# Varying a nanobody against a bacterial cupin

The starting design is a 122-residue nanobody that finds no reliable pose on its target, the (S)-ureidoglycine aminohydrolase cupin domain-containing protein from Actinomycetes. All structures and outcomes here are computed predictions, untested by experiment.

Target sequence: MSSIRKFDPKTIAVESKPRDDSDAQVWANRLYTSADEKQFHGVWQAAPGVHANLPGQETVVVLEGRATVTGQNGASIDVAAGDLVFVDAGEVATWTVHEQLRKVFVINTP

Starting nanobody: QLQLVESGGGLVQPGGSLRLSCEASGFTSNILFMGWYRQAPGKQRELVAFIVNNGSITYADSVKGRFTISRDNAKNTVYLQMNSLRPEDTAIYYCATYVFSPSSGPRVKKYWGKGTPVTVSS

A model of the two together, with the target as the first chain:
Amino acid sequence: MSSIRKFDPKTIAVESKPRDDSDAQVWANRLYTSADEKQFHGVWQAAPGVHANLPGQETVVVLEGRATVTGQNGASIDVAAGDLVFVDAGEVATWTVHEQLRKVFVINTP
Amino acid sequence: QLQLVESGGGLVQPGGSLRLSCEASGFTSNILFMGWYRQAPGKQRELVAFIVNNGSITYADSVKGRFTISRDNAKNTVYLQMNSLRPEDTAIYYCATYVFSPSSGPRVKKYWGKGTPVTVSS
């Protein structure tokens, strides 16, 4: 079955995720999962804190907030609303959120 | 082996100051950030302040302007200078670090100290 769908990623509702005592609050809405379950698209939001990602390719558009994205070798970039961010497959990226951040994500796993 | 040791907690009057320190030992050059969290009785652990390896710093709104985080890379130590302390700052303060760990599959691992209690008595 196929369809065409439109969302406003800035305002679409997101659901709180169970909080690890060591992590800040996260919300998400996974809007697309591919049939082989290797691609995931949606909206993600997080309070200030540290959020580590699993290995996999990720494309992000930051809608709100600020963060530092740090790779496994310690290299880092600062990102803010309006930025397009690519994390290559195999990079273990850490998102350190400084101001509550909301992003569109597209995740591709091998 | 890998350890975080906090010190500097104690009992202090409102308006007073304390300086916490956290020494990291057994860690290599792959520390991604160091920071402080706190947990008051009956509450969830919350972020207080952290410093990323690129020097970026974040404070919780409740402590901004009163607390200062700093780092001494030569000693692998992070400090939290707490000024103008209030009774609501009463908590166990935990040092935390996040480190890339390749040994069990590439991932970021969290390490916590045992905590140092701070009591601000009114």
């Amino acid at each position: 079955m196929s369809s065409i769908r439109k969302f406003d990623p800035k305002t679409i509702a997101v659901e709180s995720k169970p909080r690890d005592d060591s992590d800040a609050q996260v919300w998400a809405n996974r809007l697309y999962t591919s049939a082989d379950e290797k691609q995931f698209h949606g909206v993600w939001q997080a309070a200030p804190g540290v959020h580590a990602n699993l290995p996999g390719q990720e494309t992000v558009v930051v809608l709100e907030g600020r963060a530092t994205v740090t790779g496994q070798n310690g290299a880092s970039i600062d990102v803010a609303a309006g930025d397009l961010v690519f994390v290559d497959a195999g990079e273990v990226a850490t998102w350190t959120v400084h101001e509550q951040l909301r992003k569109v994500f597209v995740i591709n796993t091998p | 082996q890998l350890q975080l040791v906090e010190s500097g907690g104690g009992l202090v009057q409102p308006g007073g100051s304390l300086r916490l320190s956290c020494e990291a030992s057994g860690f290599t050059s792959n520390i991604l950030f160091m920071g402080w969290y706190r947990q008051a009785p009956g509450k969830q652990r919350e972020l207080v302040a952290f410093i990323v390896n690129n020097g970026s710093i974040t404070y919780a709104d409740s402590v901004k302007g009163r607390f200062t985080i700093s780092r001494d890379n030569a000693k692998n130590t992070v400090y939290l200078q707490m000024n103008s302390l209030r009774p609501e700052d009463t908590a166990i303060y935990y040092c935390a670090t996040y480190v890339f760990s390749p040994s069990s599959g590439p991932r970021v691992k969290k390490y916590w100290g045992k905590g140092t209690p701070v009591t601000v008595s009114s």

Numbering is sequential along each chain, rather than by an antibody scheme. Each design is made from, and compared with, the best so far, called the incumbent.

## Design 1: I57T

Due to I57T, the predicted interaction is undermined. The mutation trades a hydrophobic CDR2 side chain for a smaller, polar one. Neither version docks reliably, so contacts cannot explain the difference. The start remains the incumbent.

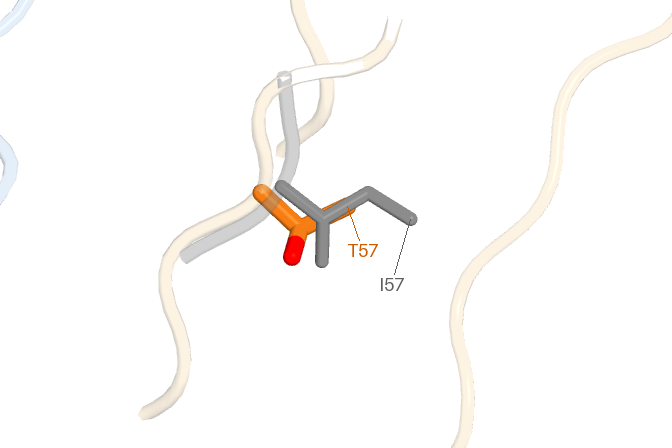
I57T, with the old side chain gray and the new one orange; target residues, blue elsewhere, are too distant to appear. In every panel, a dashed line is a polar contact in that particular model; only those that persist from model to model count as bonds in the text.

## Design 2: N54Y

The N54Y variant is predicted to bind worse. A small amide in CDR2 becomes a bulky aromatic ring, which may be harder to accommodate, though there is no dependable pose in which to check. Asn54 stays.

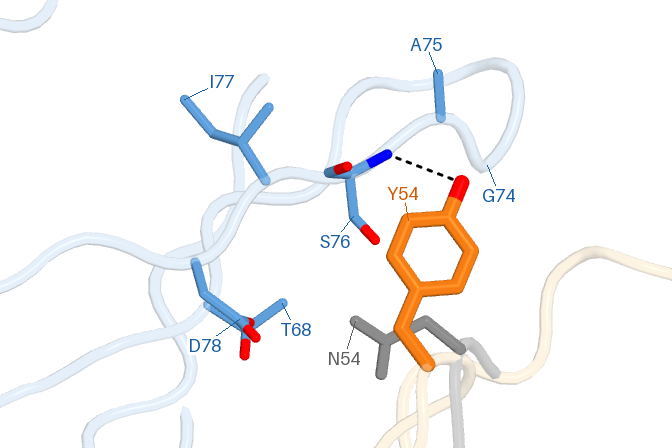
N54Y with target Thr68 and the stretch from Gly74 to Asp78.

## Design 3: T58D

When you put T58D into the binder, predicted affinity rises. A defined pose appears, in which CDR2's new Asp58 forms a salt bridge with target Arg66 and rests against target His98. Pairing opposite charges plausibly helps anchor the loop. This design becomes the incumbent.

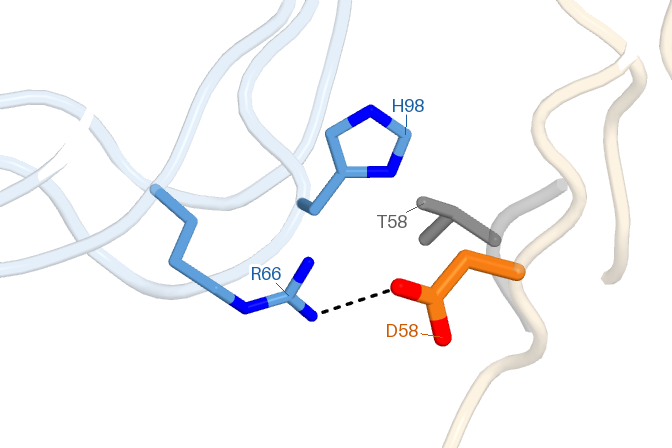
T58D with target Arg66 and His98.

## Design 4: I57T with Asp58 present

The binding prediction for I57T on this background is a loss. Ile57 has no consistent target contact, yet with threonine the pose becomes uncertain. The effect may be indirect, through the shape of CDR2. The incumbent stands.

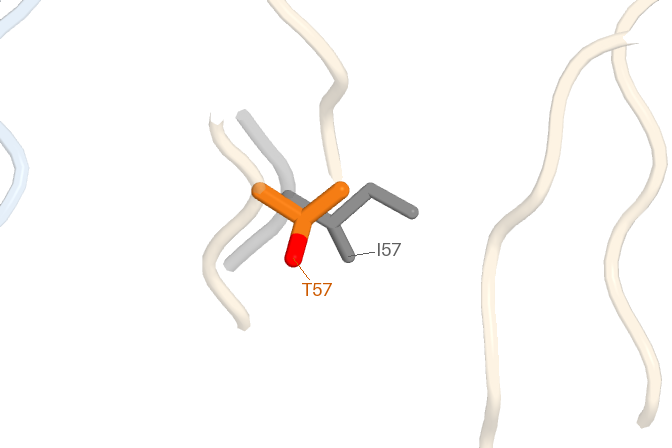
I57T, with no target residue near enough to draw.

## Design 5: D58E

Due to D58E, the modelled interaction is severely undermined, and the pose is no longer reliable. Glutamate keeps the charge but adds a methylene group, suggesting that the fit against target Arg66 and His98 depends on reach as well as charge. Asp58 stays.

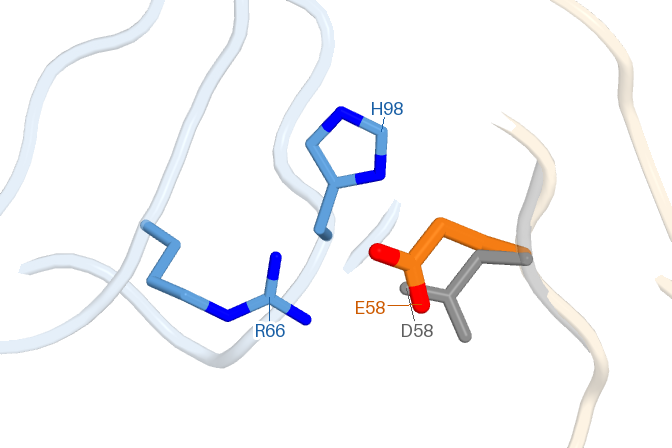
D58E overlaid on the incumbent's pose, with target Arg66 and His98.

## Design 6: L32I, F50M and R107L

The variant with L32I, F50M and R107L is expected to bind far worse. In the incumbent, CDR2's Phe50 lies against target Thr96 and His98, CDR1's Leu32 grazes target Thr70, Gly71 and Thr94, and CDR3's Arg107 brushes target Val92. The variant has no settled pose. Losing the aromatic ring could matter, but the three effects cannot be separated, and none of the mutations is kept.

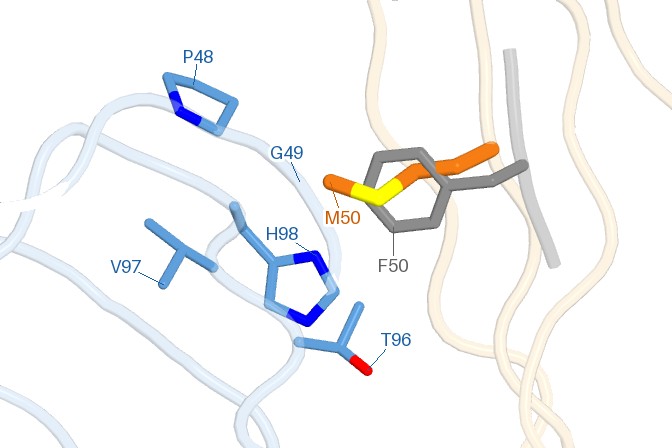
F50M with target Pro48, Gly49, Thr96, Val97 and His98.

## Design 7: R107M

When you put R107M into the binder, predicted affinity falls sharply and docking becomes uncertain. Arginine's faint contact with target Val92 hardly explains this. Both replacements tried here remove a positive charge, which may be useful against an acidic target. Arg107 stays.

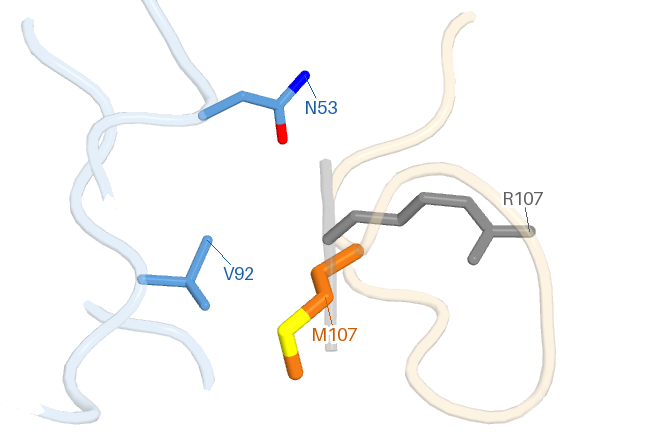
R107M with target Asn53 and Val92.

## Design 8: Y98R

The computed result for Y98R is a large loss, with no clear pose. Tyr98 in CDR3 leans on target Val50, and a flexible, charged arginine is probably a poor substitute for a ring against that hydrophobic side chain. The mutation is dropped.

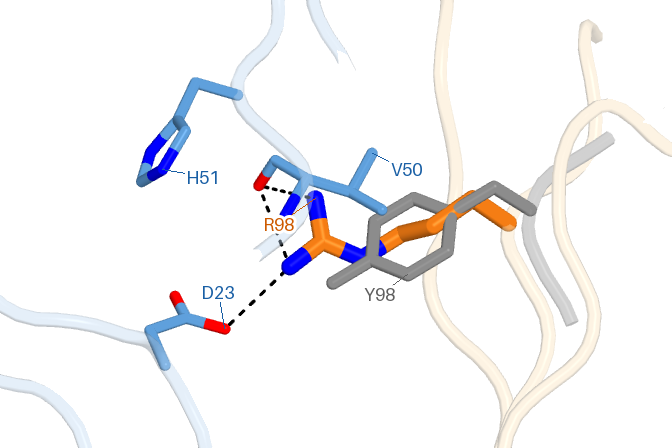
Y98R with target Asp23, Val50 and His51.

## Design 9: K110P

Due to K110P, the predicted interaction is greatly weakened. Lys110 in CDR3 lightly touches target Ser22 and Asp23. Proline removes a positive charge near that aspartate and restricts the backbone, and either could explain why the variant fails to settle. Lys110 stays.

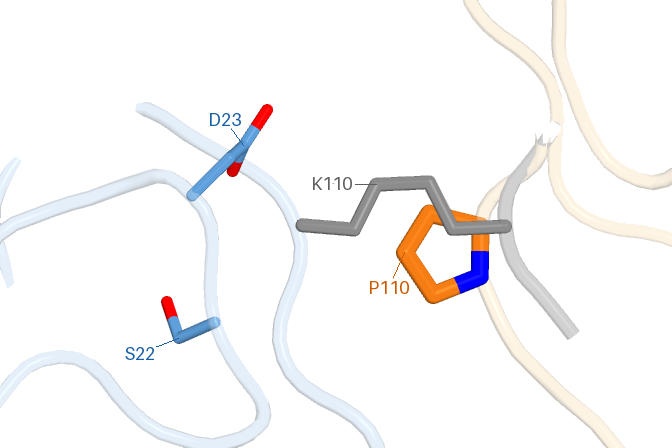
K110P overlaid on the incumbent's pose, with target Ser22 and Asp23.

## Design 10: Y98G

The Y98G variant is predicted to bind far worse and lacks a trustworthy pose. Glycine leaves no side chain to cover target Val50. With both a long replacement and a minimal one faring badly, tyrosine's own shape and chemistry seem to matter, and it is retained.

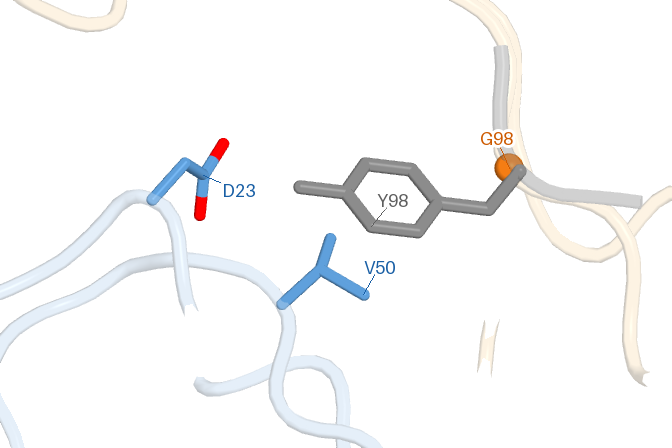
Y98G overlaid on the incumbent's pose, with target Asp23 and Val50.

## Design 11: V52Q, F100E and K110D

When you introduce V52Q, F100E and K110D, modelled affinity falls steeply. Beforehand, CDR2's Val52 sits against target Thr68 and Thr96, and CDR3's Phe100 against target Gln72 and Val92. The mutations make both hydrophobic residues polar and put a negative charge near target Asp23. Any of these might account for the loss of a defined pose, and all are discarded.

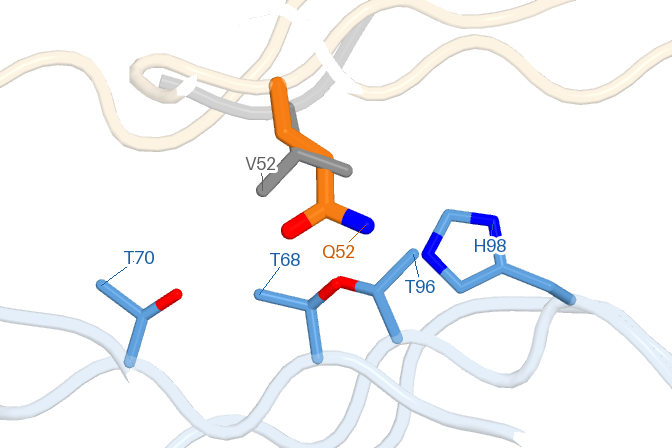
V52Q overlaid on the incumbent's pose, with target Thr68, Thr70, Thr96 and His98.

## Design 12: V52I

The binding prediction for V52I is a loss. Isoleucine is only one carbon larger, yet the pose becomes doubtful, suggesting little spare room beside target Thr68 and Thr96. Val52 stays.

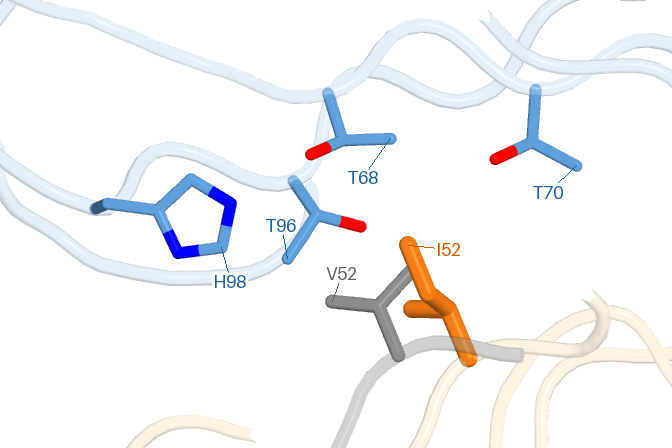
V52I with target Thr68, Thr70, Thr96 and His98.

## Design 13: F33I

Due to F33I, the predicted interaction is reinforced. Phe33 in CDR1 touches target Val50 and Thr96, whereas the smaller Ile33 touches only Val50.

Elsewhere, binder Asn54 now meets target Ser76, Ser56 hydrogen-bonds to target Thr68, and Val108 makes a backbone hydrogen bond to target Asn53. In exchange, binder Val52 leaves target Thr68, Pro106 leaves target Val92, and Asp58 loses its salt bridge. Removing bulk may let the whole face reseat. This design becomes the incumbent, carrying F33I and T58D.

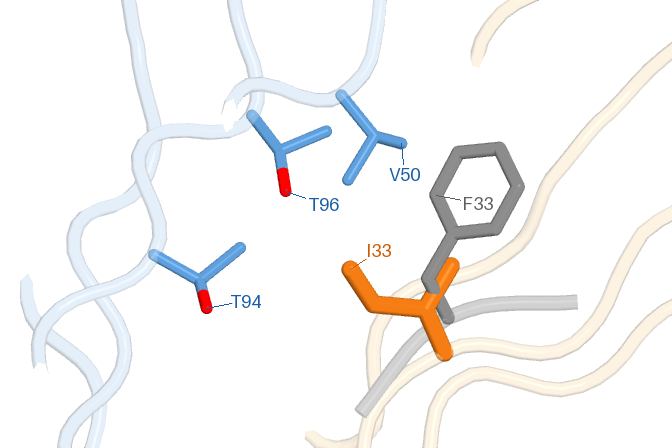
F33I with target Val50, Thr94 and Thr96.

## Design 14: V108L

The V108L variant is expected to bind far worse. Val108 in CDR3 nestles against target Ala52 beside its backbone bond to target Asn53, while leucine gives no reliable pose. Valine branches at the beta carbon and favors an extended backbone, so leucine may support that bond less well. Val108 stays.

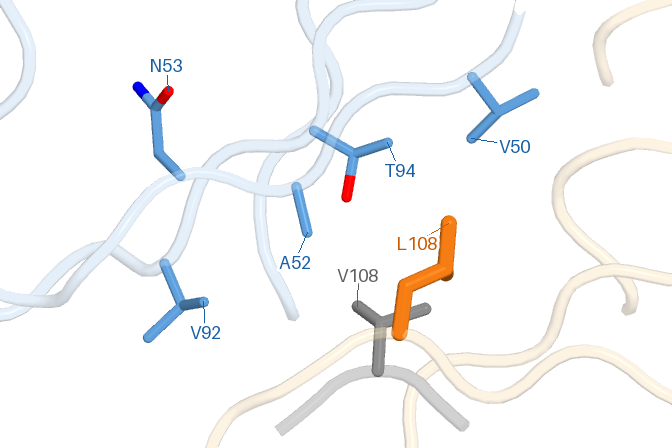
V108L with target Val50, Ala52, Asn53, Val92 and Thr94.

## Design 15: F50D, V52I and Y98A

When you combine F50D, V52I and Y98A, predicted affinity drops heavily and the placement becomes uncertain. In the incumbent, Phe50 contacts target Gly49 and Thr96, Val52 also meets Thr96, and Tyr98 covers target Val50 while hydrogen-bonding to target Asp23. Removing two rings probably hurts, but V52I was unfavorable alone earlier, so the blame cannot be divided. The incumbent stands.

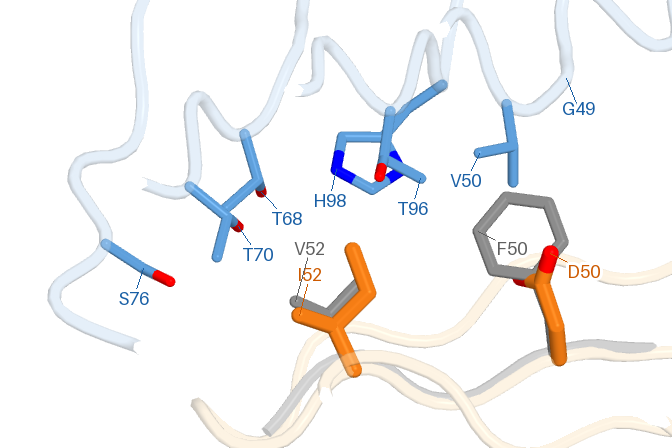
V52I and F50D overlaid on the incumbent's pose, with target residues including Gly49, Thr68, Thr96 and His98.

## Design 16: I57T, D58T and K109Y

The computed result for I57T, D58T and K109Y is a large gain. Thr57 makes a backbone hydrogen bond to target His98, where Ile57 had no lasting contact. The restored Thr58 packs against and hydrogen-bonds to that histidine, as Asp58 did. CDR3 position 109 has no consistent partner before or after. Binder Phe50 gains target Val50 and loses Thr96, while Val52 regains target Thr68.

With the salt bridge already gone, the charge at 58 may be dispensable. I57T was unfavorable twice alone, so either its effect depends on context or its companions outweigh it. No single mutation can take the credit, and all three pass into the new incumbent.

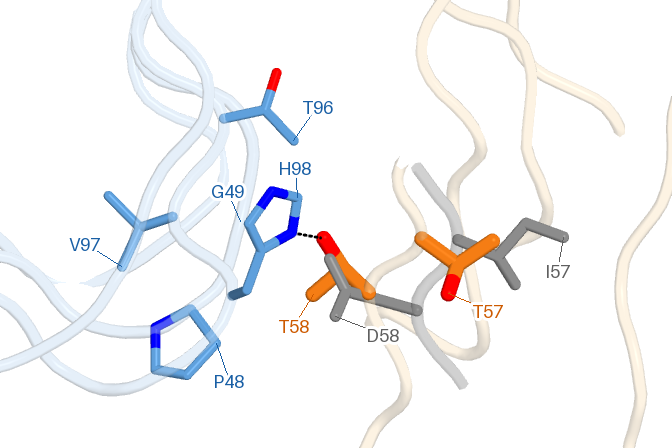
D58T and I57T with target Pro48, Gly49, Thr96, Val97 and His98.

## Design 17: V108I

Due to V108I, the modelled interaction is undermined. Isoleucine keeps the contact with target Ala52 and the backbone bond to target Asn53, and adds packing against target Asn53 and Val92, so the contacts do not explain the loss. Since leucine also fares badly, the site may prefer valine's size, with beta branching softening the penalty. Val108 stays.

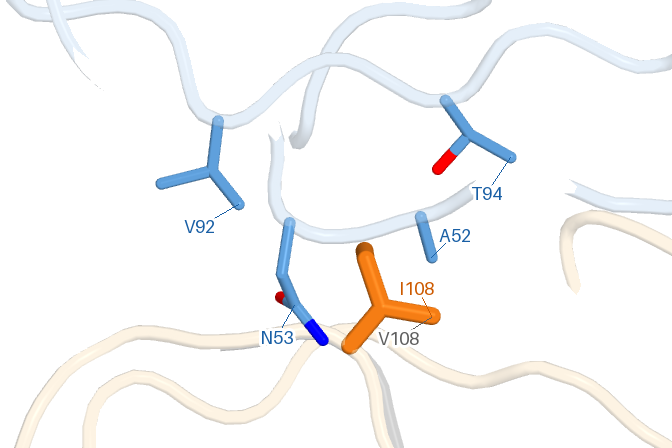
V108I with target Ala52, Asn53, Val92 and Thr94.

## The final design

Design 16 is the best overall, with a well-defined modelled interface and far better predicted binding than the start. It carries F33I, I57T and K109Y, position 58 having returned to threonine.

Final nanobody: QLQLVESGGGLVQPGGSLRLSCEASGFTSNILIMGWYRQAPGKQRELVAFIVNNGSTTYADSVKGRFTISRDNAKNTVYLQMNSLRPEDTAIYYCATYVFSPSSGPRVYKYWGKGTPVTVSS

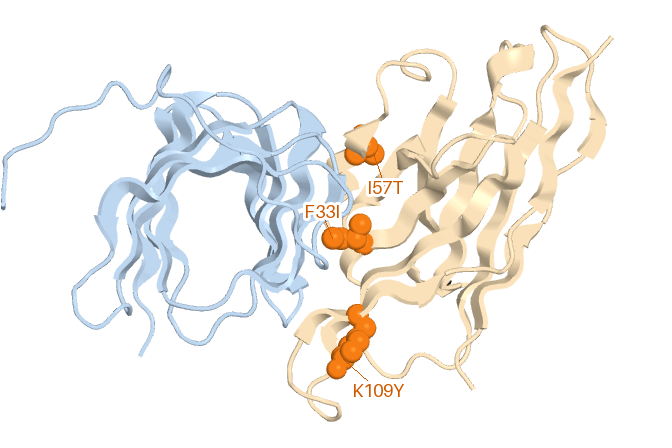
The final complex, with the target pale blue, the binder pale orange and the side chains that differ from the start as orange spheres.

## What this target wants

The predictions favor a binder that covers the target's strands with closely sized hydrophobic side chains. Binder Ile33, Phe50 and Tyr98 gather on target Val50, with isoleucine preferred to phenylalanine at 33 and tyrosine to either single replacement at 98. Valine suits both position 52, against target Thr68 and Thr96, and position 108, against target Ala52. Binder Leu32 on target Thr70 and Phe100 on target Gln72 and Val92 extend this surface, although these two and Phe50 were changed only in combinations.

Small polar side chains in CDR2 supply hydrogen bonds. Binder Asn53 reaches target Gly74 and Ser76, Asn54 and Ser56 share target Asp78, and Ser56 also reaches target Thr68. Binder Thr58 and a backbone bond from Thr57 hold target His98.

The target's acidic loop appears to call for positive charges and hydroxyl groups. Binder Arg107 forms a salt bridge with target Asp21, and Lys110 forms one with target Asp23, which also hydrogen-bonds to binder Tyr98 and framework Tyr37.

The predictions argue against enlarging either valine, putting a bulky ring at 54, removing the ring at 98, or replacing the positive residues at 107 and 110. They also favor judging each mutation in its context, since the salt bridge that accompanies the first gain is absent from the best design.